The target is a sterol carrier protein from Planococcaceae.

Target sequence: MSGVAINNLIEKIDQDGSGLRGYKNTIQFEFTDVGETYNVQFLEDKAVVVDEVERAACVVQITSENFEKLVAGELNPQTAFFFGKIKAKGDLSQLLKLSSILDYYQK

Starting antibody Fv, with heavy and light chains each numbered sequentially: VH: EVQLVESGPGLVKPSETLSLTCTVSRFSDGLYVLTWIRQPPGKGLEWIGGIASNGRTFYSSWAKSRVTISVDTSKNQFSLKLSSVTAADTAVYYCARIPYSETGGFSGLDLWGQGTLVTVSS VL: DIQMTQSPSSLSASVGDRVTITCQSIKSSEGIPLGWYQQKPGKAPKLLIYEASKLQSGVPSRFSGSGSGTDFTLTISSLQPEDFATYYCAGQDVFTGLMTFGQGTKVEIK

Predicted complex (target, then binder):
């Protein structure tokens, strides 16, 4: 389920990349319930999953269920981090950018 | 219904440790942050710090060296310890919460205790 | 390290007046939710407004909040006798967990 939700988000971005507002960075999602990792590379007007990265700007540790809520607009990334529902490391300001991106594509 | 009640000694001697407990009538199934705020007599509100449901702590810059905040969910209690007190630490101390909302932004401090006065005096 | 400055520090008004209180963040940071609180003498503060403009449940609709970025306003459209109190804004940094209160605005009867 985690890979489907990621691919659906990427498809929305590919159809209309303007929601990234030029964002260029890599966020790694570690799915703690299934042991899978996805590196999502945002490239200003599109996004791709890459197999390996030297360094992601932010690493988000989340369950598959919570990630599905995240992309569906049922979970806010920065509030989830603040209250301890998800864990994150690296550049935590990227959670604000992620929240903005997800708000755009949930419509 | 959730209620917060502060308790602890009303008088603390200089250089000693101030210890306060906030009793939560029921820890809810939801996530939240429990916080401590103080108000010196006749002055404004000053945030001290807080603790999230998962044990993550937050401290104001002045509090980092002097304050320990902890939670004991088995006793429905969360605690404040403030070391090396002076007269400047005389205040009403409040506990309060920020409730979690999955889809909402940040709710404010929607529930406060009644406050307890702590006087630092010899 | 958020700093919040309220204006004015006090004001006098009559029942029925429109009252406006402002709050300014000196160190602006994106993602700083802003709340407004009312405190009467001897009582704990009470939440009025969260996320700058959202009315807390049970708070009369004469209270409203507006603003974004660094500048925020609390408005009482028609002051009532029970509204004479001290008002505080508060900002929350979602990444550090820091919260900061403004210094307060005392609303007194004229």
């Amino acid at each position: 389920m985690s890979g489907v939700a990621i691919n659906n988000l990427i498809e929305k971005i590919d159809q209309d990349g303007s929601g990234l507002r030029g964002y260029k960075n890599t966020i790694q999602f570690e799915f703690t319930d299934v042991g899978e990792t996805y590196n999502v590379q945002f490239l200003e007007d599109k996004a791709v999953v890459v197999d390996e990265v030297e360094r992601a700007a932010c690493v988000v540790q989340i369950t598959s269920e919570n990630f599905e809520k995240l992309v569906a607009g049922e979970l806010n990334p920065q509030t989830a981090f603040f209250f301890g529902k998800i864990k994150a490391k690296g550049d935590l300001s990227q959670l604000l950018k992620l929240s903005s991106i997800l708000d755009y594509y949930q419509k | 219904e959730v209620q917060l009640v502060e308790s602890g000694p009303g008088l603390v001697k200089p250089s000693e440790t101030l210890s306060l407990t906030c009793t939560v009538s029921r820890f809810s199934d939801g996530l939240y942050v429990l916080t401590w705020i103080r108000q010196p007599p006749g002055k404004g509100l000053e945030w001290i710090g807080g603790i999230a449901s998962n044990g993550r702590t937050f401290y104001s810059s002045w509090a980092k060296s002097r304050v320990t905040i902890s939670v004991d969910t088995s006793k429905n209690q969360f605690s404040l310890k403030l070391s090396s007190v002076t007269a400047a630490d005389t205040a009403v101390y409040y506990c309060a919460r920020i409730p979690y909302s999955e889809t909402g932004g940040f709710s404010g401090l929607d529930l406060w205790g009644q406050g307890t006065l702590v006087t630092v005096s010899s | 390290d958020i700093q919040m400055t309220q204006s004015p520090s006090s004001l006098s008004a009559s029942v029925g007046d429109r009252v406006t209180i402002t709050c300014q963040s000196i160190k602006s940071s994106e993602g700083i939710p802003l709340g407004w609180y009312q405190q009467k003498p001897g009582k704990a503060p009470k939440l009025l407004i969260y996320e700058a403009s959202k009315l807390q449940s049970g708070v009369p609709s004469r209270f409203s909040g507006s603003g974004s970025g660094t500048d925020f306003t609390l408005t009482i459209s028609s002051l009532q006798p029970e509204d004479f109190a001290t008002y505080y804004c508060a900002g929350q940094d979602v990444f550090t967990g820091l919260m900061t209160f403004g210094q307060g605005t005392k609303v007194e009867i004229k």

Every structure described here, and every gain, loss or lack of change, is a computed estimate rather than a measurement.

What happens when the heavy chain takes V to I at position 33 and E to D at position 102?

The candidate is a better predicted binder and becomes the incumbent. In CDR-H3, the shorter D102 gives up the salt bridge to target K69 but keeps the one to K85, along with packing on L75 and a backbone hydrogen bond to N76. Heavy I33 rests on target F82, where valine also reached F83. Heavy A52 and N54 now meet F83, with N54 hydrogen bonding to its backbone, while heavy L31, R56 and I98 lose contact with target K85, F81 and F82, respectively. The gain may come from this resettling around F83, though neither mutation can be credited alone.

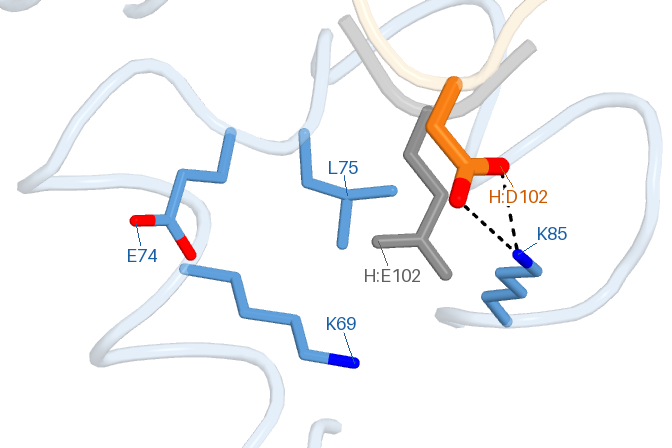
Heavy E to D at position 102 near target K69, L75 and K85, with the old side chain gray, the new one orange and target residues blue. The close-ups each come from a single predicted structure, whose polar contacts are dashed; only those that persist from model to model count as bonds in the text.

How do heavy Y to P at position 100 and light G to A at position 97 fare?

They are expected to reduce affinity, so the incumbent stays. Heavy Y100 lies against target F83, whereas proline makes no lasting contact. Light A97 settles on target F82, which glycine only grazed, and heavy I33 and A52 pick up F83 and F82, respectively. These additions may not repay the loss of an aromatic ring, and proline could also constrain CDR-H3.

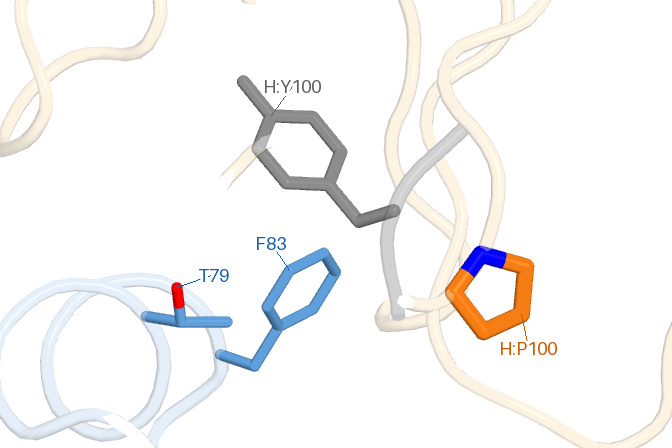
Heavy Y to P at position 100, with target T79 and F83.

What about heavy I to L at position 33 together with light F to H at position 95?

By the model, this candidate is far less likely to bind, and it cannot be placed reliably on the target. In the incumbent, heavy I33 touches target F82, and light F95 in CDR-L3 sits among target Q78, F81, L92, L95 and L96. That largely hydrophobic helical patch plausibly suits a phenyl ring better than polar histidine, although the different branching of leucine at heavy 33 may also matter.

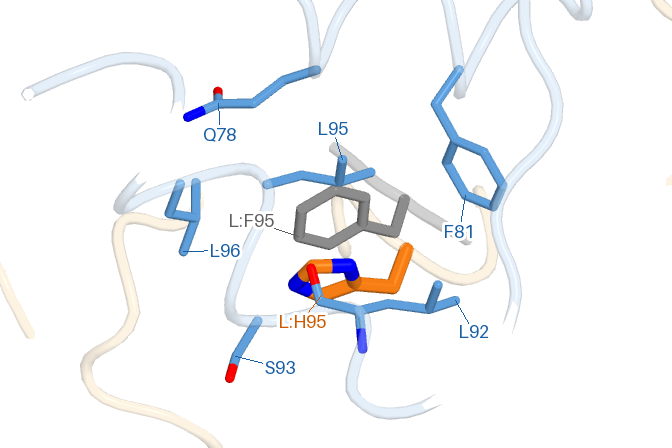
Light F to H at position 95, with target Q78, F81, L92, L95 and L96.

What follows from A to Y at position 52 and N to L at position 54, both in the heavy chain?

The pair is predicted to be severely damaging and leaves no trustworthy pose. Both original CDR-H2 residues lie against target F83. Tyrosine may be too bulky for the space alanine occupies, and leucine has no side-chain group that could replace the hydrogen bond from N54 to the F83 backbone.

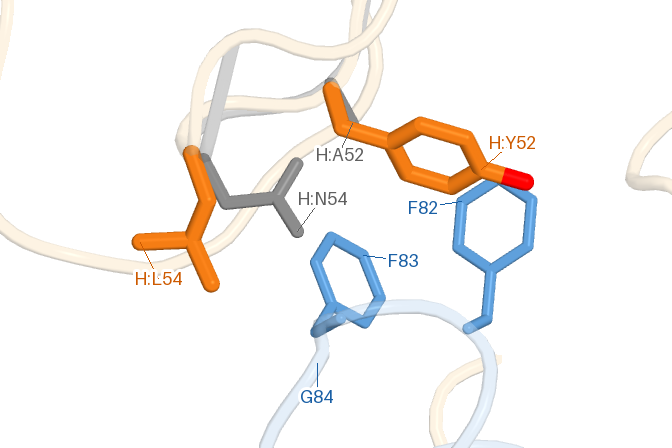
Heavy A to Y at position 52 and N to L at position 54, overlaid on the incumbent's pose near target F82, F83 and G84.

How does the model judge heavy F to H at position 58 with light G to Q at position 97?

It finds a poorer predicted binder. Heavy F58 packs against target F82, but histidine only brushes it. Light Q97 moves onto F82 and heavy F106 gains target T79, while heavy N54 loses its hydrogen bond. Surrounding the nonpolar F82 ring with more polar side chains may be a poor exchange.

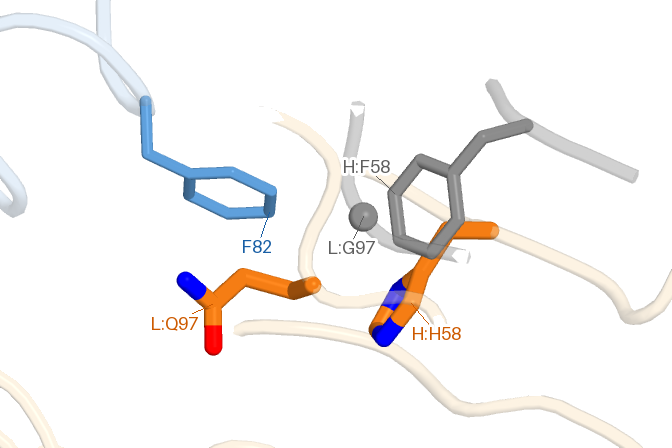
Light G to Q at position 97 and heavy F to H at position 58, beside target F82.

And heavy D to S at position 102, combined with light G to D at position 97?

Affinity is expected to fall sharply, and no dependable pose emerges. Serine cannot keep the salt bridge from heavy D102 to target K85 and offers little surface to L75. Aspartate at light 97 would bring a charge close to target F82. Either could contribute, and all three replacements of this glycine appear in candidates that fall behind.

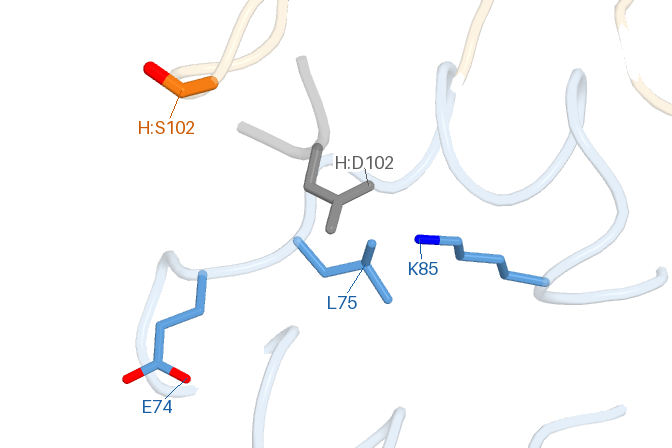
Heavy D to S at position 102, overlaid on the incumbent's pose near target E74, L75 and K85.

Where do heavy F to L at position 58 and light S to A at position 29 lead?

This candidate is more likely to bind, by the model, and both mutations pass into a new incumbent. Heavy L58 keeps the packing on target F82, and heavy A52 now joins it there. Light 29 has no consistent contact before or after. Set beside the histidine candidate, this suggests that heavy 58 benefits from hydrophobic character and does not need a ring.

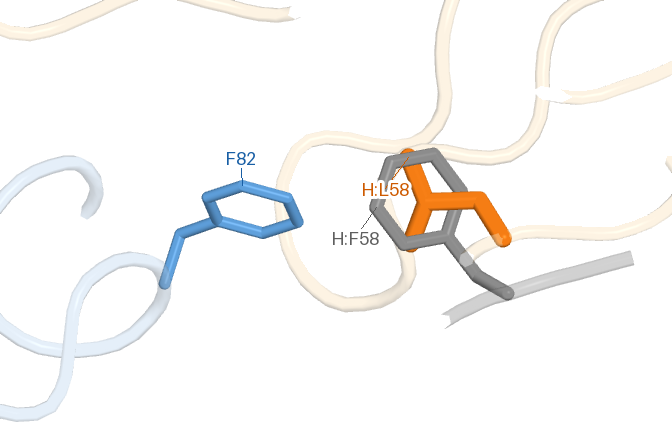
Heavy F to L at position 58, beside target F82.

What is the effect of heavy Y to R at position 100 plus light F to L at position 95?

The model makes binding much less likely and gives no reliable arrangement of the complex. Heavy Y100 had covered target F83, and light F95 had spanned target F81, L92, S93, L95 and L96. Arginine brings charge to a nonpolar contact, while leucine may be too small to fill the patch. With both rings removed together, their separate costs are unknown.

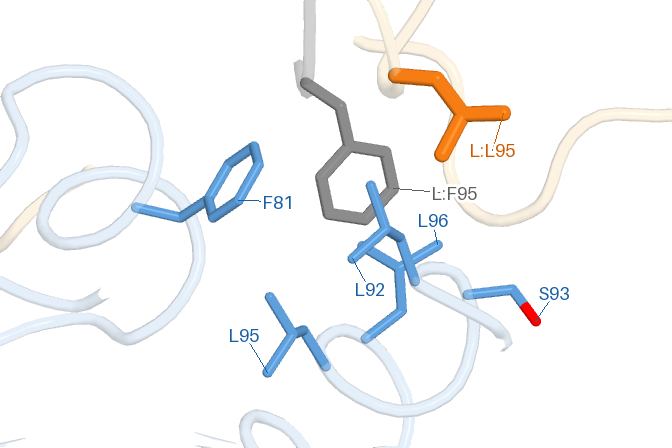
Light F to L at position 95, overlaid on the incumbent's pose among target F81, L92, S93, L95 and L96.

How do heavy L to I at position 31 and light E to L at position 30 compare with the incumbent?

The result is a poorer predicted binder. Heavy I31 touches target F83 just as leucine did. Light L30 packs against target L96, where glutamate only skimmed L96 and K97. The contacts do not explain the decline, and a new hydrophobic contact is evidently no guarantee of a gain.

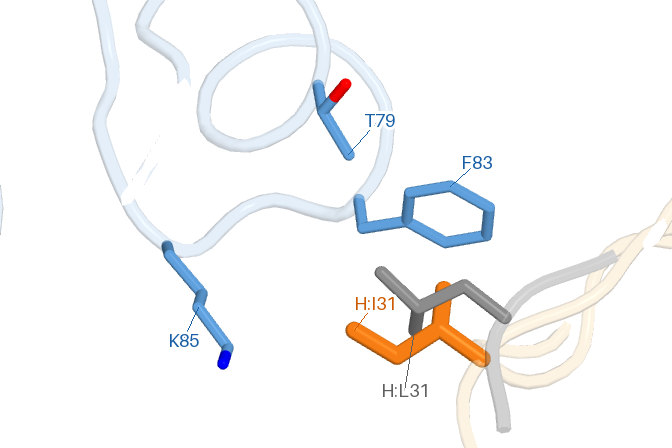
Heavy L to I at position 31, with target T79, F83 and K85.

What comes of heavy I to V at position 33 alongside light P to R at position 33?

The combination is predicted to be advantageous and becomes the incumbent. Heavy 33 returns to its starting valine and still rests on target F82, so the extra carbon of isoleucine seems unnecessary. Light R33 just reaches target Q78, where proline had no regular contact. So faint a touch is little explanation, and a change in the shape of CDR-L1 is another possibility.

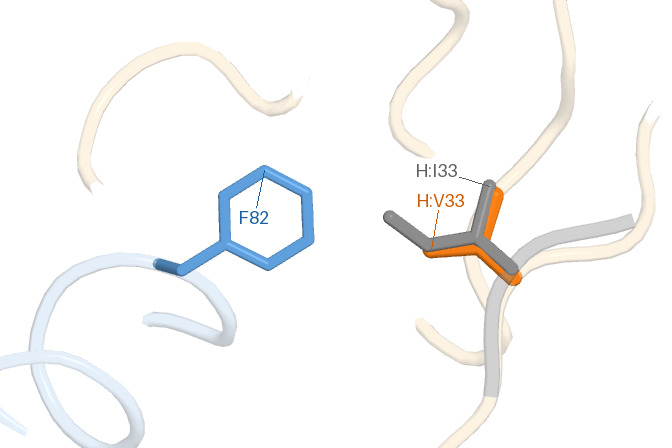
Heavy I to V at position 33, beside target F82.

What if the light chain takes R to F at position 33 and F to W at position 95?

These mutations are expected to reduce affinity greatly. Light F33 packs on target Q78 more fully than arginine did. Light W95 retains target F81, L92, L95 and L96 but loses Q78, a modest contact change for so large a drop. Histidine, leucine and tryptophan at light 95 all accompany steep declines, which suggests a close fit for phenylalanine, although each came with another mutation.

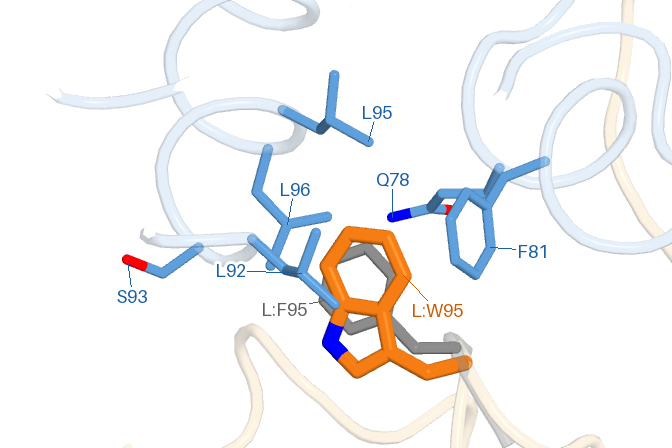
Light F to W at position 95, among target Q78, F81, L92, L95 and L96.

How does the heavy chain respond to N to T at position 54 and T to S at position 103?

The pair is predicted to be tolerated, with no clear difference, and the incumbent is kept. Heavy T54 stays against target F83 without the backbone hydrogen bond, and heavy S103 still touches target E74. That bond therefore looks dispensable, so its loss alone is unlikely to explain the earlier drop with heavy Y52 and L54.

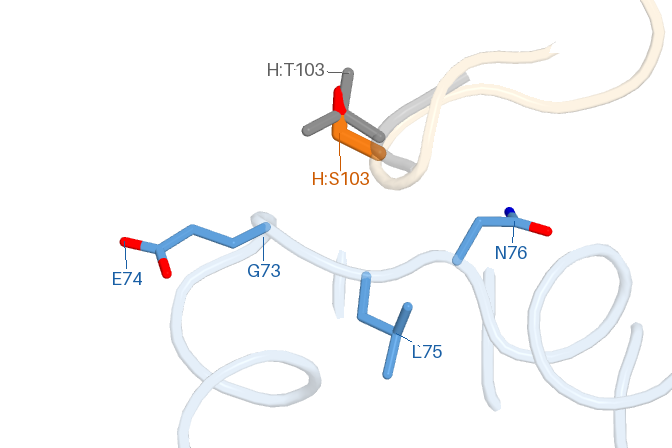
Heavy T to S at position 103, near target G73, E74, L75 and N76.

What about Y to F at position 100 and D to W at position 102, both in the heavy chain?

This candidate is about as likely to bind as the incumbent, by the model, and is not carried forward. Heavy F100 keeps target F83, suggesting that the ring matters more than the hydroxyl. Heavy W102 loses the salt bridge but lies across target L75, T79, F83 and K85 and preserves the backbone bond to N76. Broad packing may substitute for charge pairing, whereas serine could supply neither.

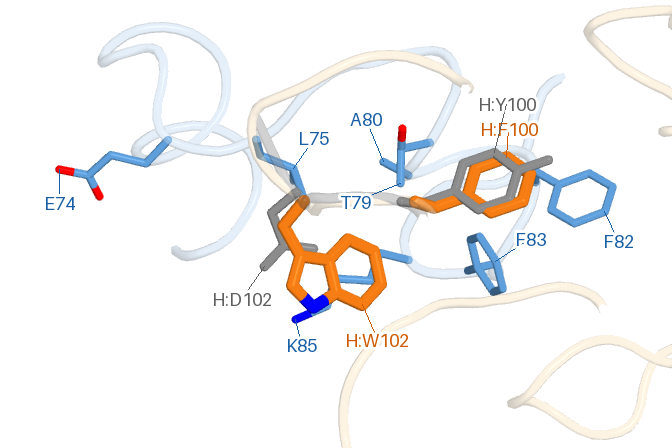
Heavy D to W at position 102 and Y to F at position 100, with target L75, T79, F83 and K85.

What do L to F at position 34 and Q to E at position 92 do in the light chain?

They are expected to enhance affinity, and the candidate takes over as incumbent. Neither position holds a steady contact with the target before or after, and heavy G104 loses a backbone hydrogen bond to target T79. The contacts leave the gain unexplained, though an indirect effect on loop support is conceivable.

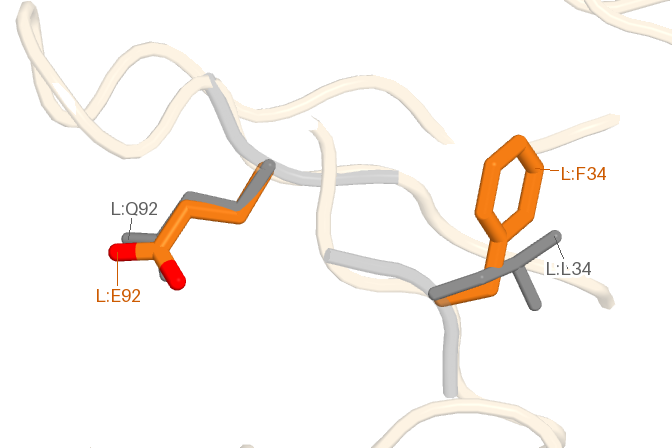
Light L to F at position 34 and Q to E at position 92, with no target residue near enough to draw.

How does heavy L to I at position 31 fare when paired with heavy R to D at position 56?

The candidate is a far poorer predicted binder, with no credible pose. In the incumbent, heavy L31 touches target F83, while heavy R56 lies against target F82 and hydrogen bonds to its backbone. Short, negative aspartate can neither donate that bond nor match arginine's reach. Isoleucine at 31 appeared earlier in a milder decline, which casts suspicion on D56 without isolating it.

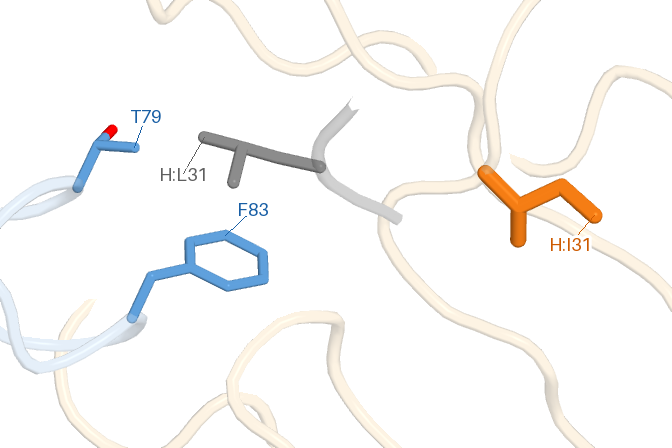
Heavy L to I at position 31, overlaid on the incumbent's pose near target T79 and F83.

Which design comes out best overall?

It is the incumbent formed by the mutations at light 34 and 92, a far better predicted binder than the start, with a confidently modelled interface. Its heavy chain carries F to L at position 58 and E to D at position 102. Its light chain carries S to A at position 29, P to R at position 33, L to F at position 34 and Q to E at position 92.

Its sequence: VH: EVQLVESGPGLVKPSETLSLTCTVSRFSDGLYVLTWIRQPPGKGLEWIGGIASNGRTLYSSWAKSRVTISVDTSKNQFSLKLSSVTAADTAVYYCARIPYSDTGGFSGLDLWGQGTLVTVSS VL: DIQMTQSPSSLSASVGDRVTITCQSIKSAEGIRFGWYQQKPGKAPKLLIYEASKLQSGVPSRFSGSGSGTDFTLTISSLQPEDFATYYCAGEDVFTGLMTFGQGTKVEIK

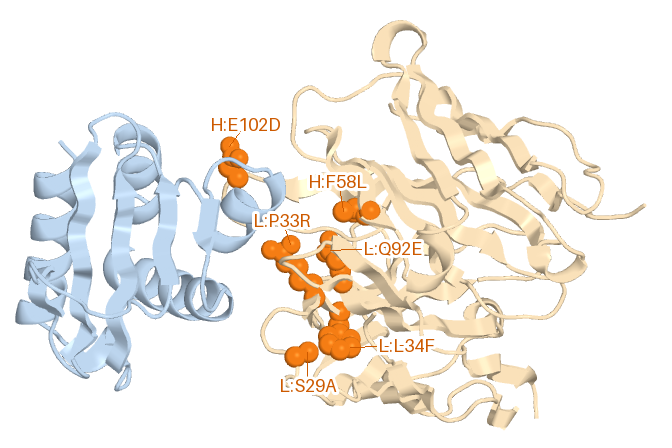
The whole final complex, with the target pale blue, the binder pale orange and side chains that differ from the start as orange spheres.

What does this target want from a binder?

The predictions favor a close, mostly nonpolar fit around target F82 and F83. Heavy V33, A52 and L58 meet F82, with R56 adding a hydrogen bond to its backbone. F83 is served by heavy L31, a small polar N or T at heavy 54, and an aromatic Y or F at heavy 100. The neighboring patch of target F81, L92, L95 and L96 favors phenylalanine at light 95. Along the target's loops, heavy 102 can use aspartate to pair with K85 or tryptophan to pack broadly, and heavy 103 accepts T or S against E74. Light A29, R33, F34 and E92 are worth keeping despite little direct contact.

Because mutations came in pairs, the cautions are inferences. The predictions disfavor replacing light F95 or G97, removing the ring at heavy 100, and adding bulk at heavy 52 and 54. They also weigh against isoleucine at heavy 31, leucine at heavy 33, aspartate at heavy 56, histidine at heavy 58 and serine at heavy 102.